Researcher: The target is a DUF2382 domain-containing protein from Halobacteriales: MSVESSDPTEISTVVVTAEDLTSALETNRTSGQHAVLRITPPFSGRMRARLHVELDEEYEQEPEPIHVEPRTLVADSLPPYPRPAETEDELRADPDREYTVERHHEYHASVVERWRQRVPDAVKSTATIETAAGPTDIEVSVLGRNTS

The starting design is a 94-residue minibinder: MSSLEKIKAFAKALKERGELPPFEELIKEVIRLLNELEEADEDDPAVLERLEELAEVFEFFLEFAEDFEDGFETFFFVKDKLQKLIKRRLEARQ

Computed backbone of the complex, before any changes:
């Protein structure tokens, strides 16, 4: 693939799967890794951004892939990925139920599933991404689980 | 066979033969052991030793997290719970 077609201002729409966006948000909350959505040249009007975990010592060379922070693609109102300590506190606060690790795991999984279902609805219709040519406004298009 | 012994046997099979354990069976034993250790006496030093042993074995399974179809949420849950239990036991000694 030639890198001579490297003008990021040609991008007008960025396409991301709900699965990749959700996984990137989860990874950044649950690990020491830094997940981004990567757009790889050559650039055109409609570009797919794919889950990519950044390396600590990545070198910038032109033309570069674009790394998009997943939080910039979703509304601030989307809460962060649920933590087990939070769902433990919720379960222990219920005086009608005895805490067990099995019940906690089941409850936590249900909270995570509900959070995951909210992610596509929280996606902004437009966003600004940082490129080598400066900030670029783009439309965001989200593909559902049925396209994977 | 205790839950810890079963978990170690799963890890040995994976390490030596590349045999992934059935995910549901692995998680069932891990959760049973975690609940036992959650309910154990705060002062028992054997509990901390077993938590650390479980954490070490579980770090090995984390290397294969992508190979377990539905494993991501569950592995994070277990890791976070282990860290909390270990921290709680260390703090109780103060």
């Amino acid at each position: 693939m030639s890198v001579e077609s490297s003008d990021p201002t040609e991008i007008s729409t960025v396409v991301v799967t709900a699965e990749d966006l959700t996984s990137a948000l989860e990874t950044n909350r649950t690990s020491g890794q830094h997940a981004v959505l990567r757009i790889t040249p050559p650039f055109s009007g409609r570009m797919r951004a794919r889950l990519h975990v950044e390396l600590d010592e990545e070198y910038e060379q032109e033309p570069e892939p674009i790394h998009v922070e997943p939080r910039t693609l979703v509304a601030d109102s989307l809460p962060p990925y649920p933590r087990p300590a939070e769902t433990e506190d919720e379960l222990r606060a219920d005086p009608d139920r005895e805490y067990t690790v099995e019940r906690h795991h089941e409850y936590h999984a249900s909270v995570v599933e509900r959070w995951r279902q909210r992610v596509p609805d929280a996606v902004k219709s437009t966003a600004t991404i940082e490129t080598a040519a400066g900030p670029t406004d783009i439309e965001v298009s989200v593909l559902g689980r049925n396209t994977s | 066979m205790s839950s810890l012994e079963k978990i170690k046997a799963f890890a040995k099979a994976l390490k030596e033969r590349g045999e992934l354990p059935p995910f549901e069976e692995l998680i069932k034993e891990v959760i049973r052991l975690l609940n036992e250790l959650e309910e154990a006496d705060e002062d028992d030093p054997a509990v901390l030793e077993r938590l650390e042993e479980l954490a070490e074995v579980f770090e090995f399974f984390l290397e294969f997290a992508e190979d377990f179809e539905d494993g991501f949420e569950t592995f994070f849950f277990v890791k976070d719970k282990l860290q909390k239990l270990i921290k709680r036991r260390l703090e109780a000694r103060q």

How does it sit?

Modeller: All structures and binding effects here are computed, not measured. The binder's second helix lays I31, L34, N35 and E38 around target V101. From its fourth helix, F76 and F77 flank target P84, while K81 and K84 form salt bridges with target E88.

Researcher: The first trial is E38T+F72A+E73M. E38 pairs with target R92 and touches Y99 and V101, F72 meets target T30, and E73 grazes target Y81, V112 and R116. What happens to the interaction?

Modeller: It is predicted to loosen greatly. The binder repositions: T38 brushes target R50 and L51, A72 meets V101, and M73 meets P84, H104 and H108. Losing the salt bridge may contribute, but the edits' effects cannot be separated.

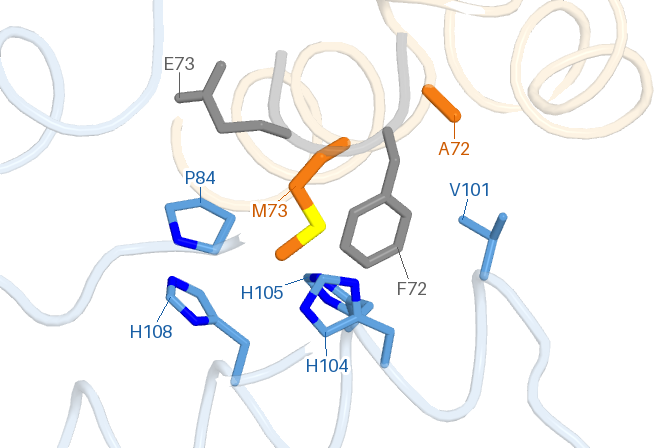
E73M and F72A near target P84, V101 and H108, with the old binder overlaid on the new pose, old side chains gray, new ones orange and target residues blue. Here and below, any dashes link polar atoms that lie close in one sampled model; the discussion ignores those that don't recur across predictions.

Researcher: F76 rests against target T30, Y81 and P84. Would F76Y bind better or worse?

Modeller: Better, by prediction, so it enters the working design. Tyrosine keeps the same neighbours. Its hydroxyl may suit this partly polar patch, though no new contact explains the gain.

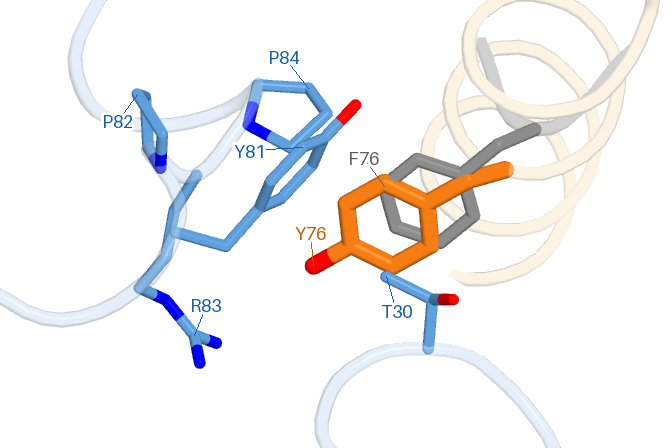
F76Y beside target T30, Y81 and P84.

Researcher: Does E38F, replacing the glutamate paired with target R92, weaken the interaction?

Modeller: Yes, in the prediction. The binder adopts another pose, with F38 against target L51. Both variants lacking E38 have moved, suggesting its salt bridge helps position the binder.

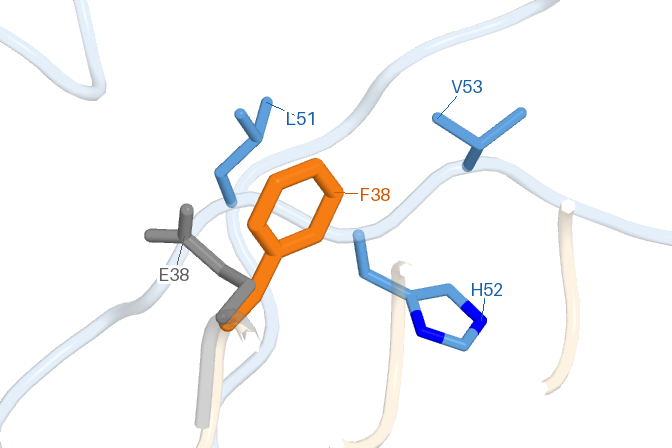
E38F near target L51, H52 and V53, with the old binder overlaid on the new pose.

Researcher: In the working design, E73 hydrogen-bonds to target H105 and touches H108, A109 and V112. Is E73L an improvement or a regression?

Modeller: Neither; predicted binding is on par, so E73 stays. Leucine retains target A109 and V112, and binder D70 gains a salt bridge to target R116. Nonpolar contact may offset the lost hydrogen bond.

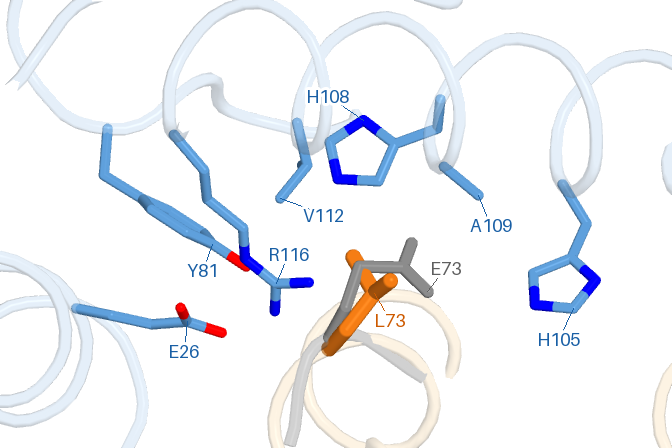
E73L near target H105, A109 and V112.

Researcher: Does Y76P, replacing the ring against target T30, Y81 and P84, hurt or help?

Modeller: It hurts predicted binding badly, leaving no reliable placement. Proline removes the ring and a backbone hydrogen-bond donor, probably disturbing the helix too.

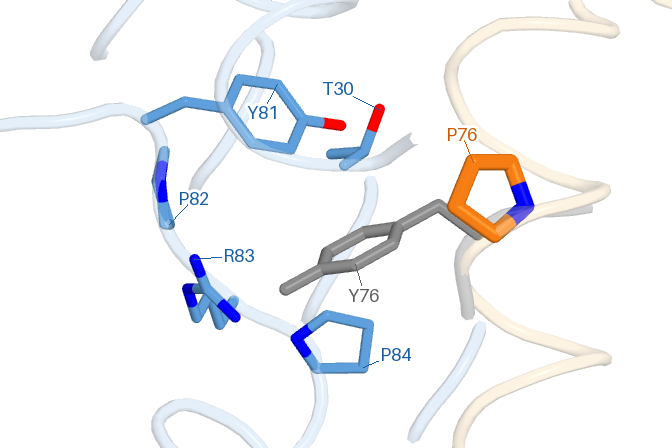
Y76P with target T30, Y81 and P84.

Researcher: How does L34V+Y76A+F77A alter the interaction? L34 touches target V101, Y76 covers that same patch, and F77 lies among target P84, V101, H104, H105 and H108.

Modeller: The computed interaction is greatly diminished, and the pose becomes uncertain. Shrinking all three probably strips away much of the buried surface.

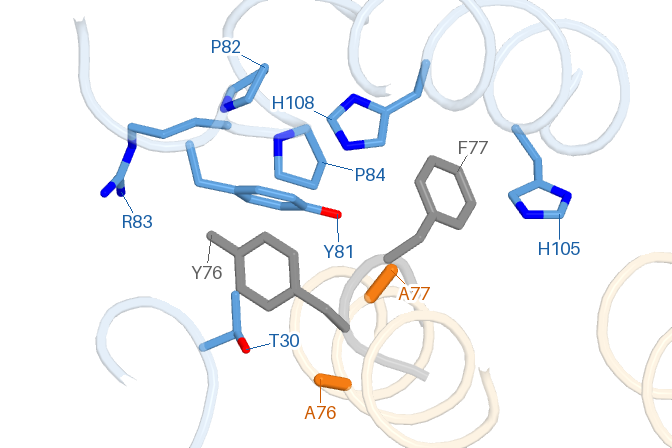
F77A and Y76A near target Y81, P84 and H108, overlaid on the earlier pose.

Researcher: Binder K84 lies against target E88 in a salt bridge. What does K84R do?

Modeller: It tightens the modelled interaction and joins the working design. Arginine keeps the bridge and reaches target A85, so its broader charged group plausibly fits better.

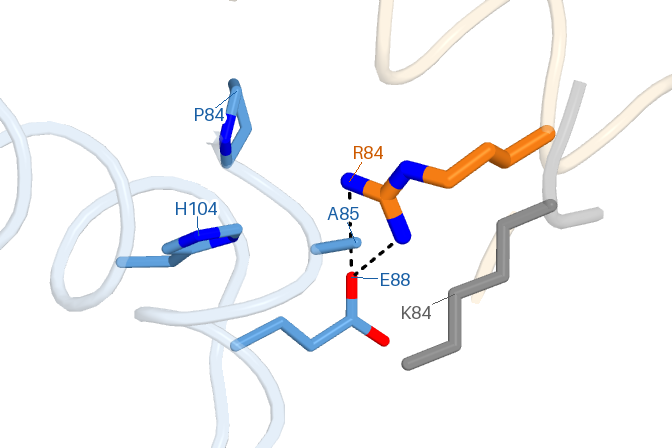
K84R beside target A85 and E88.

Researcher: L34 touches target V101, F72 now meets target E26, T30 and Y81, and Y76 adjoins target P84. Would L34K+F72L+Y76H bind better or worse?

Modeller: Much worse, as predicted, with no dependable pose. Charge beside a valine and smaller replacements for the rings could each contribute.

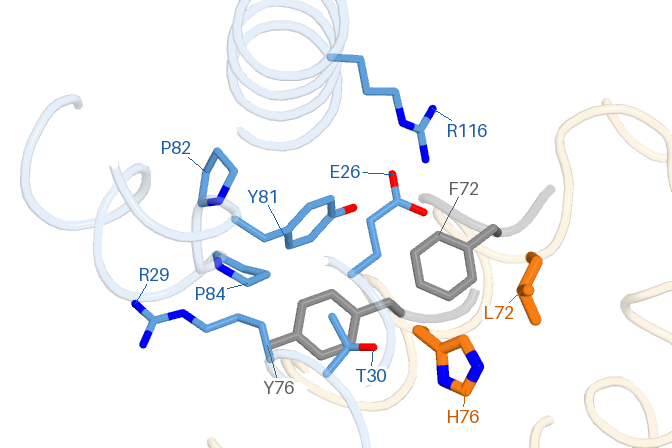
Y76H and F72L near target E26, T30 and Y81, overlaid on the earlier pose.

Researcher: N35 touches target T100 and V101 and hydrogen-bonds to the V101 backbone. Does N35Q weaken the interaction?

Modeller: No, predicted binding is essentially unaffected, and N35 stays. Glutamine preserves those contacts, so either amide seems to serve.

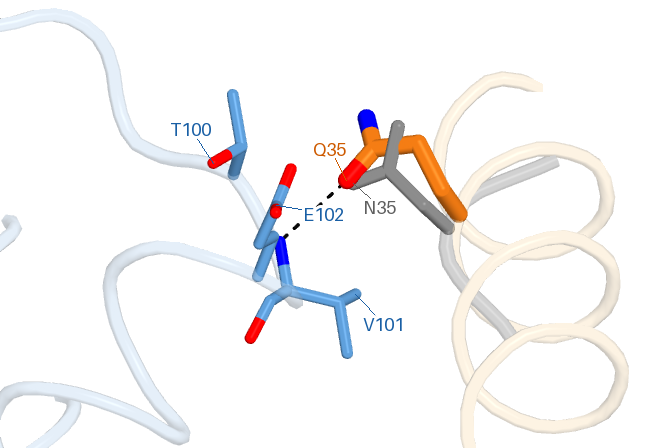
N35Q beside target T100, V101 and E102.

Researcher: Is E73M alone an improvement or a regression, given E73's hydrogen bond to target H105 and contacts with H108, A109 and V112?

Modeller: Neither, by prediction, so it is set aside. Methionine touches the same residues without the hydrogen bond. As with leucine, the charge appears dispensable.

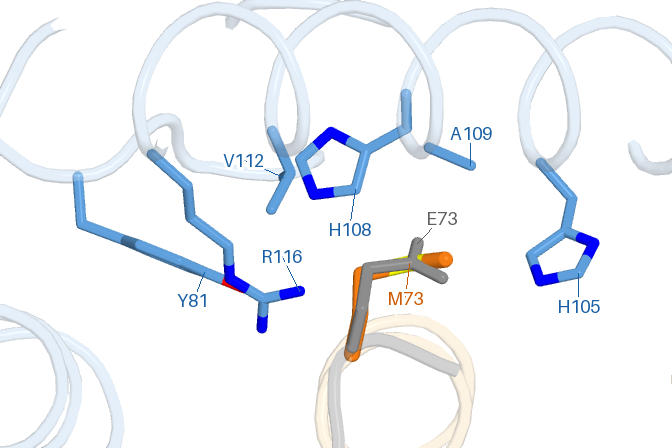
E73M near target H105, H108, A109 and V112.

Researcher: Binder R84 touches target A85 and pairs with E88. Does R84I hurt or help?

Modeller: It hurts predicted binding. Isoleucine keeps the A85 contact but cannot form a salt bridge. Binder R88 pairs with target E88 instead, apparently without making up the loss.

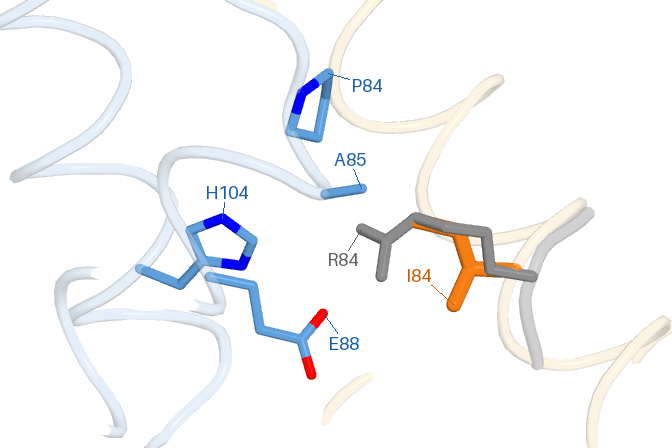
R84I beside target A85 and E88.

Researcher: How does R84Q, replacing that same charged partner of target E88, alter things?

Modeller: The computed interaction is diminished, so arginine stays. Glutamine hydrogen-bonds to target E88 but loses A85. Together, these variants suggest that positive charge matters here.

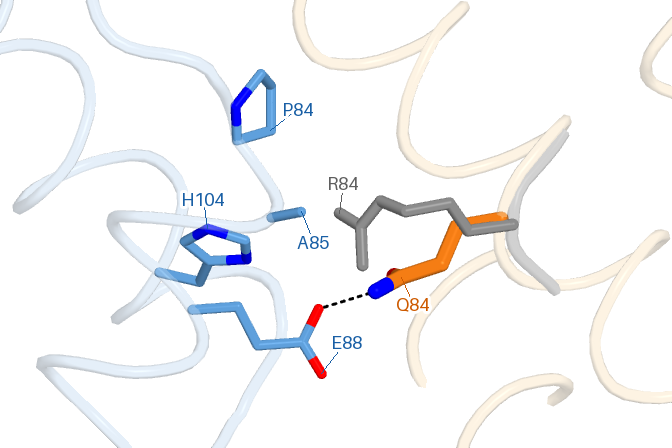
R84Q near target P84, A85 and E88.

Researcher: What does E39S+F72Q+E73M do? E39 has no consistent target contact, F72 meets target E26, T30 and Y81, and E73 hydrogen-bonds to target H105.

Modeller: It tightens the predicted interaction, and all three edits enter the working design. Q72 hydrogen-bonds to target T27, M73 lies along target H108, A109 and V112, and S39 has no lasting partner. E73M alone was neutral, so the new hydrogen bond or reduced negative charge may help, but neither is isolated.

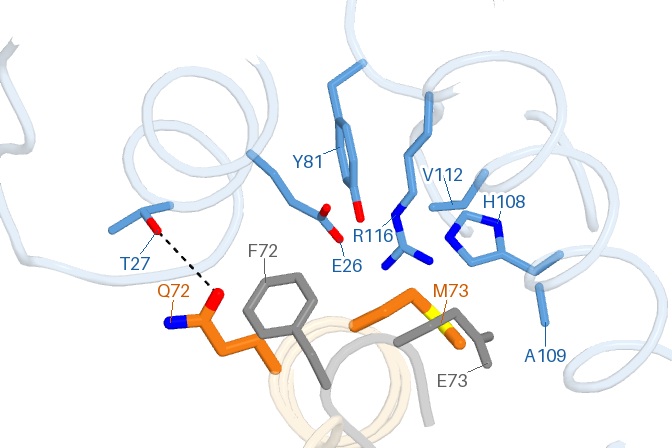
E73M and F72Q near target T27, H108 and V112.

Researcher: F77 sits among target P84, V101, H104, H105 and H108. Would F77L bind better or worse?

Modeller: Far worse in the prediction, and the binder cannot be placed reliably. Leucine is hydrophobic too, so this histidine-lined pocket probably needs a large, flat ring.

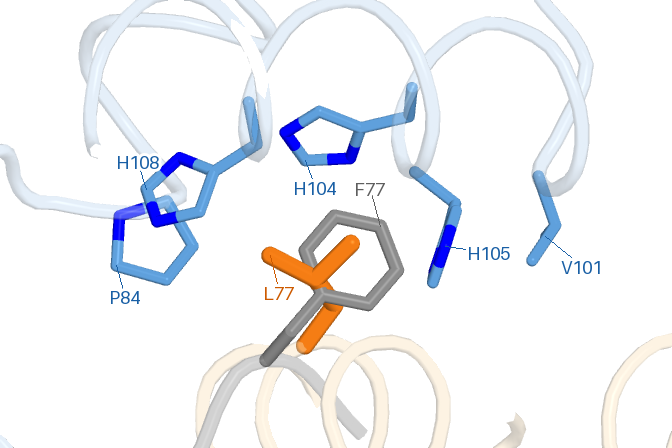
F77L with target P84, V101, H104, H105 and H108.

Researcher: Does N35Q+Y76D+K81V weaken the interaction? N35 bonds to the target V101 backbone, Y76 covers target T30, Y81 and P84, and K81 pairs with target E88 and hydrogen-bonds to Y99.

Modeller: Yes, predicted binding weakens, despite new salt bridges elsewhere. Q35 keeps its bond, but D76 retains only target T30, and V81 merely skims target H104. N35Q was harmless earlier, so the lost ring, the lost lysine or both are likely responsible.

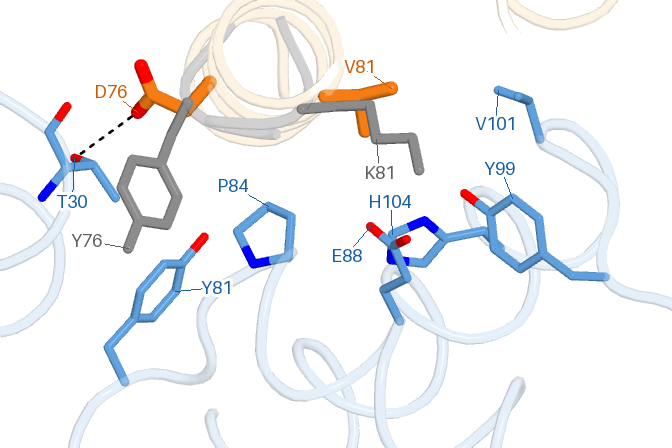
Y76D and K81V near target T30, P84, E88 and Y99.

Researcher: Is N35R+F77T+D80Q an improvement or a regression? N35 holds the target V101 backbone, F77 fills the histidine-lined pocket, and D80 touches target P84.

Modeller: A large predicted regression, with no trustworthy pose. Given F77L, losing the ring could suffice, so this says little about the other edits.

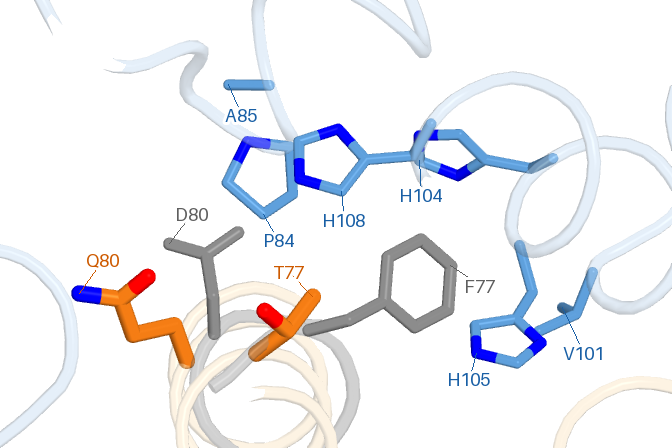
F77T and D80Q near target P84, H104 and H108, overlaid on the earlier pose.

Researcher: I31 touches target V101, E102 and H105, Q72 bonds to target T27, and F77 occupies its pocket. Does I31A+Q72W+F77M hurt or help?

Modeller: It hurts predicted binding and is set aside. A31 loses target H105, W72 trades the hydrogen bond for contact with target E26 and T30, and M77 keeps most of the pocket but loses target V101. Flexible methionine may partly stand in for the ring, though the edits remain entangled.

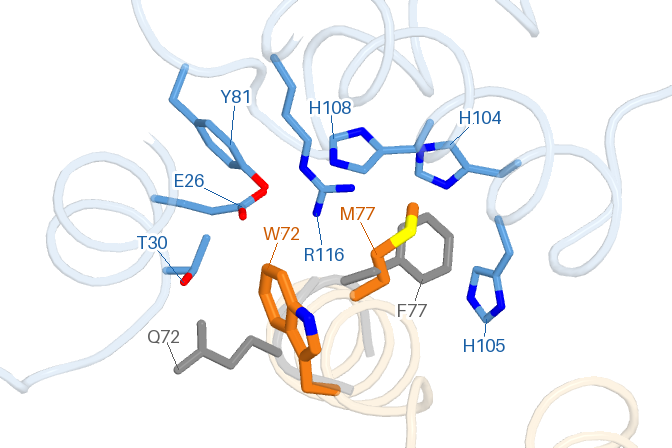
F77M and Q72W near target E26, T30, H105 and H108.

Researcher: Which design comes out best?

Modeller: The one carrying E39S+F72Q+E73M+F76Y+K84R, predicted to bind far better than the start, with a confidently modelled interface: MSSLEKIKAFAKALKERGELPPFEELIKEVIRLLNELESADEDDPAVLERLEELAEVFEFFLEFAEDFEDGQMTFYFVKDKLQRLIKRRLEARQ

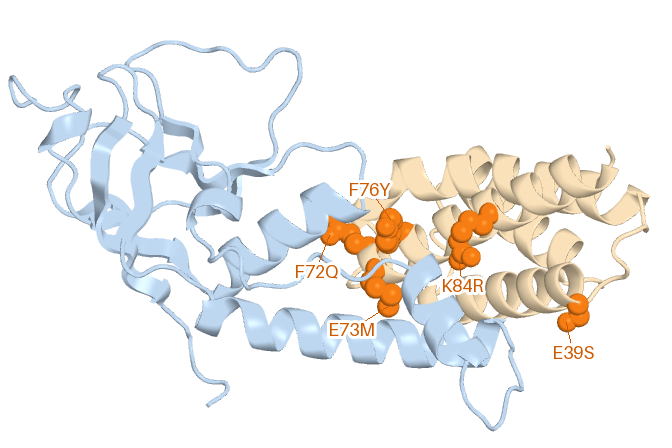
The final complex, target pale blue and binder pale orange, with side chains that differ from the start as orange spheres.

Researcher: What does this target want from a binder?

Modeller: The predictions favor aromatic rings on either side of target P84: phenylalanine at binder 77 among the histidines, and tyrosine at 76 against target T30 and Y81. They favor complementary charges, with binder R84 facing target E88 and binder E38 facing target R92.

Binder K81 and the hydrophobic I31 and L34 look worth keeping, though they were changed only in combinations. The same caution applies to Q72 and its bond to target T27. Position 35 accepts either amide for the target's V101 backbone, and 73 tolerates glutamate, leucine or methionine.

The predictions argue against shrinking the rings at 76 and 77, putting proline at 76, or removing the charges at 38 and 84.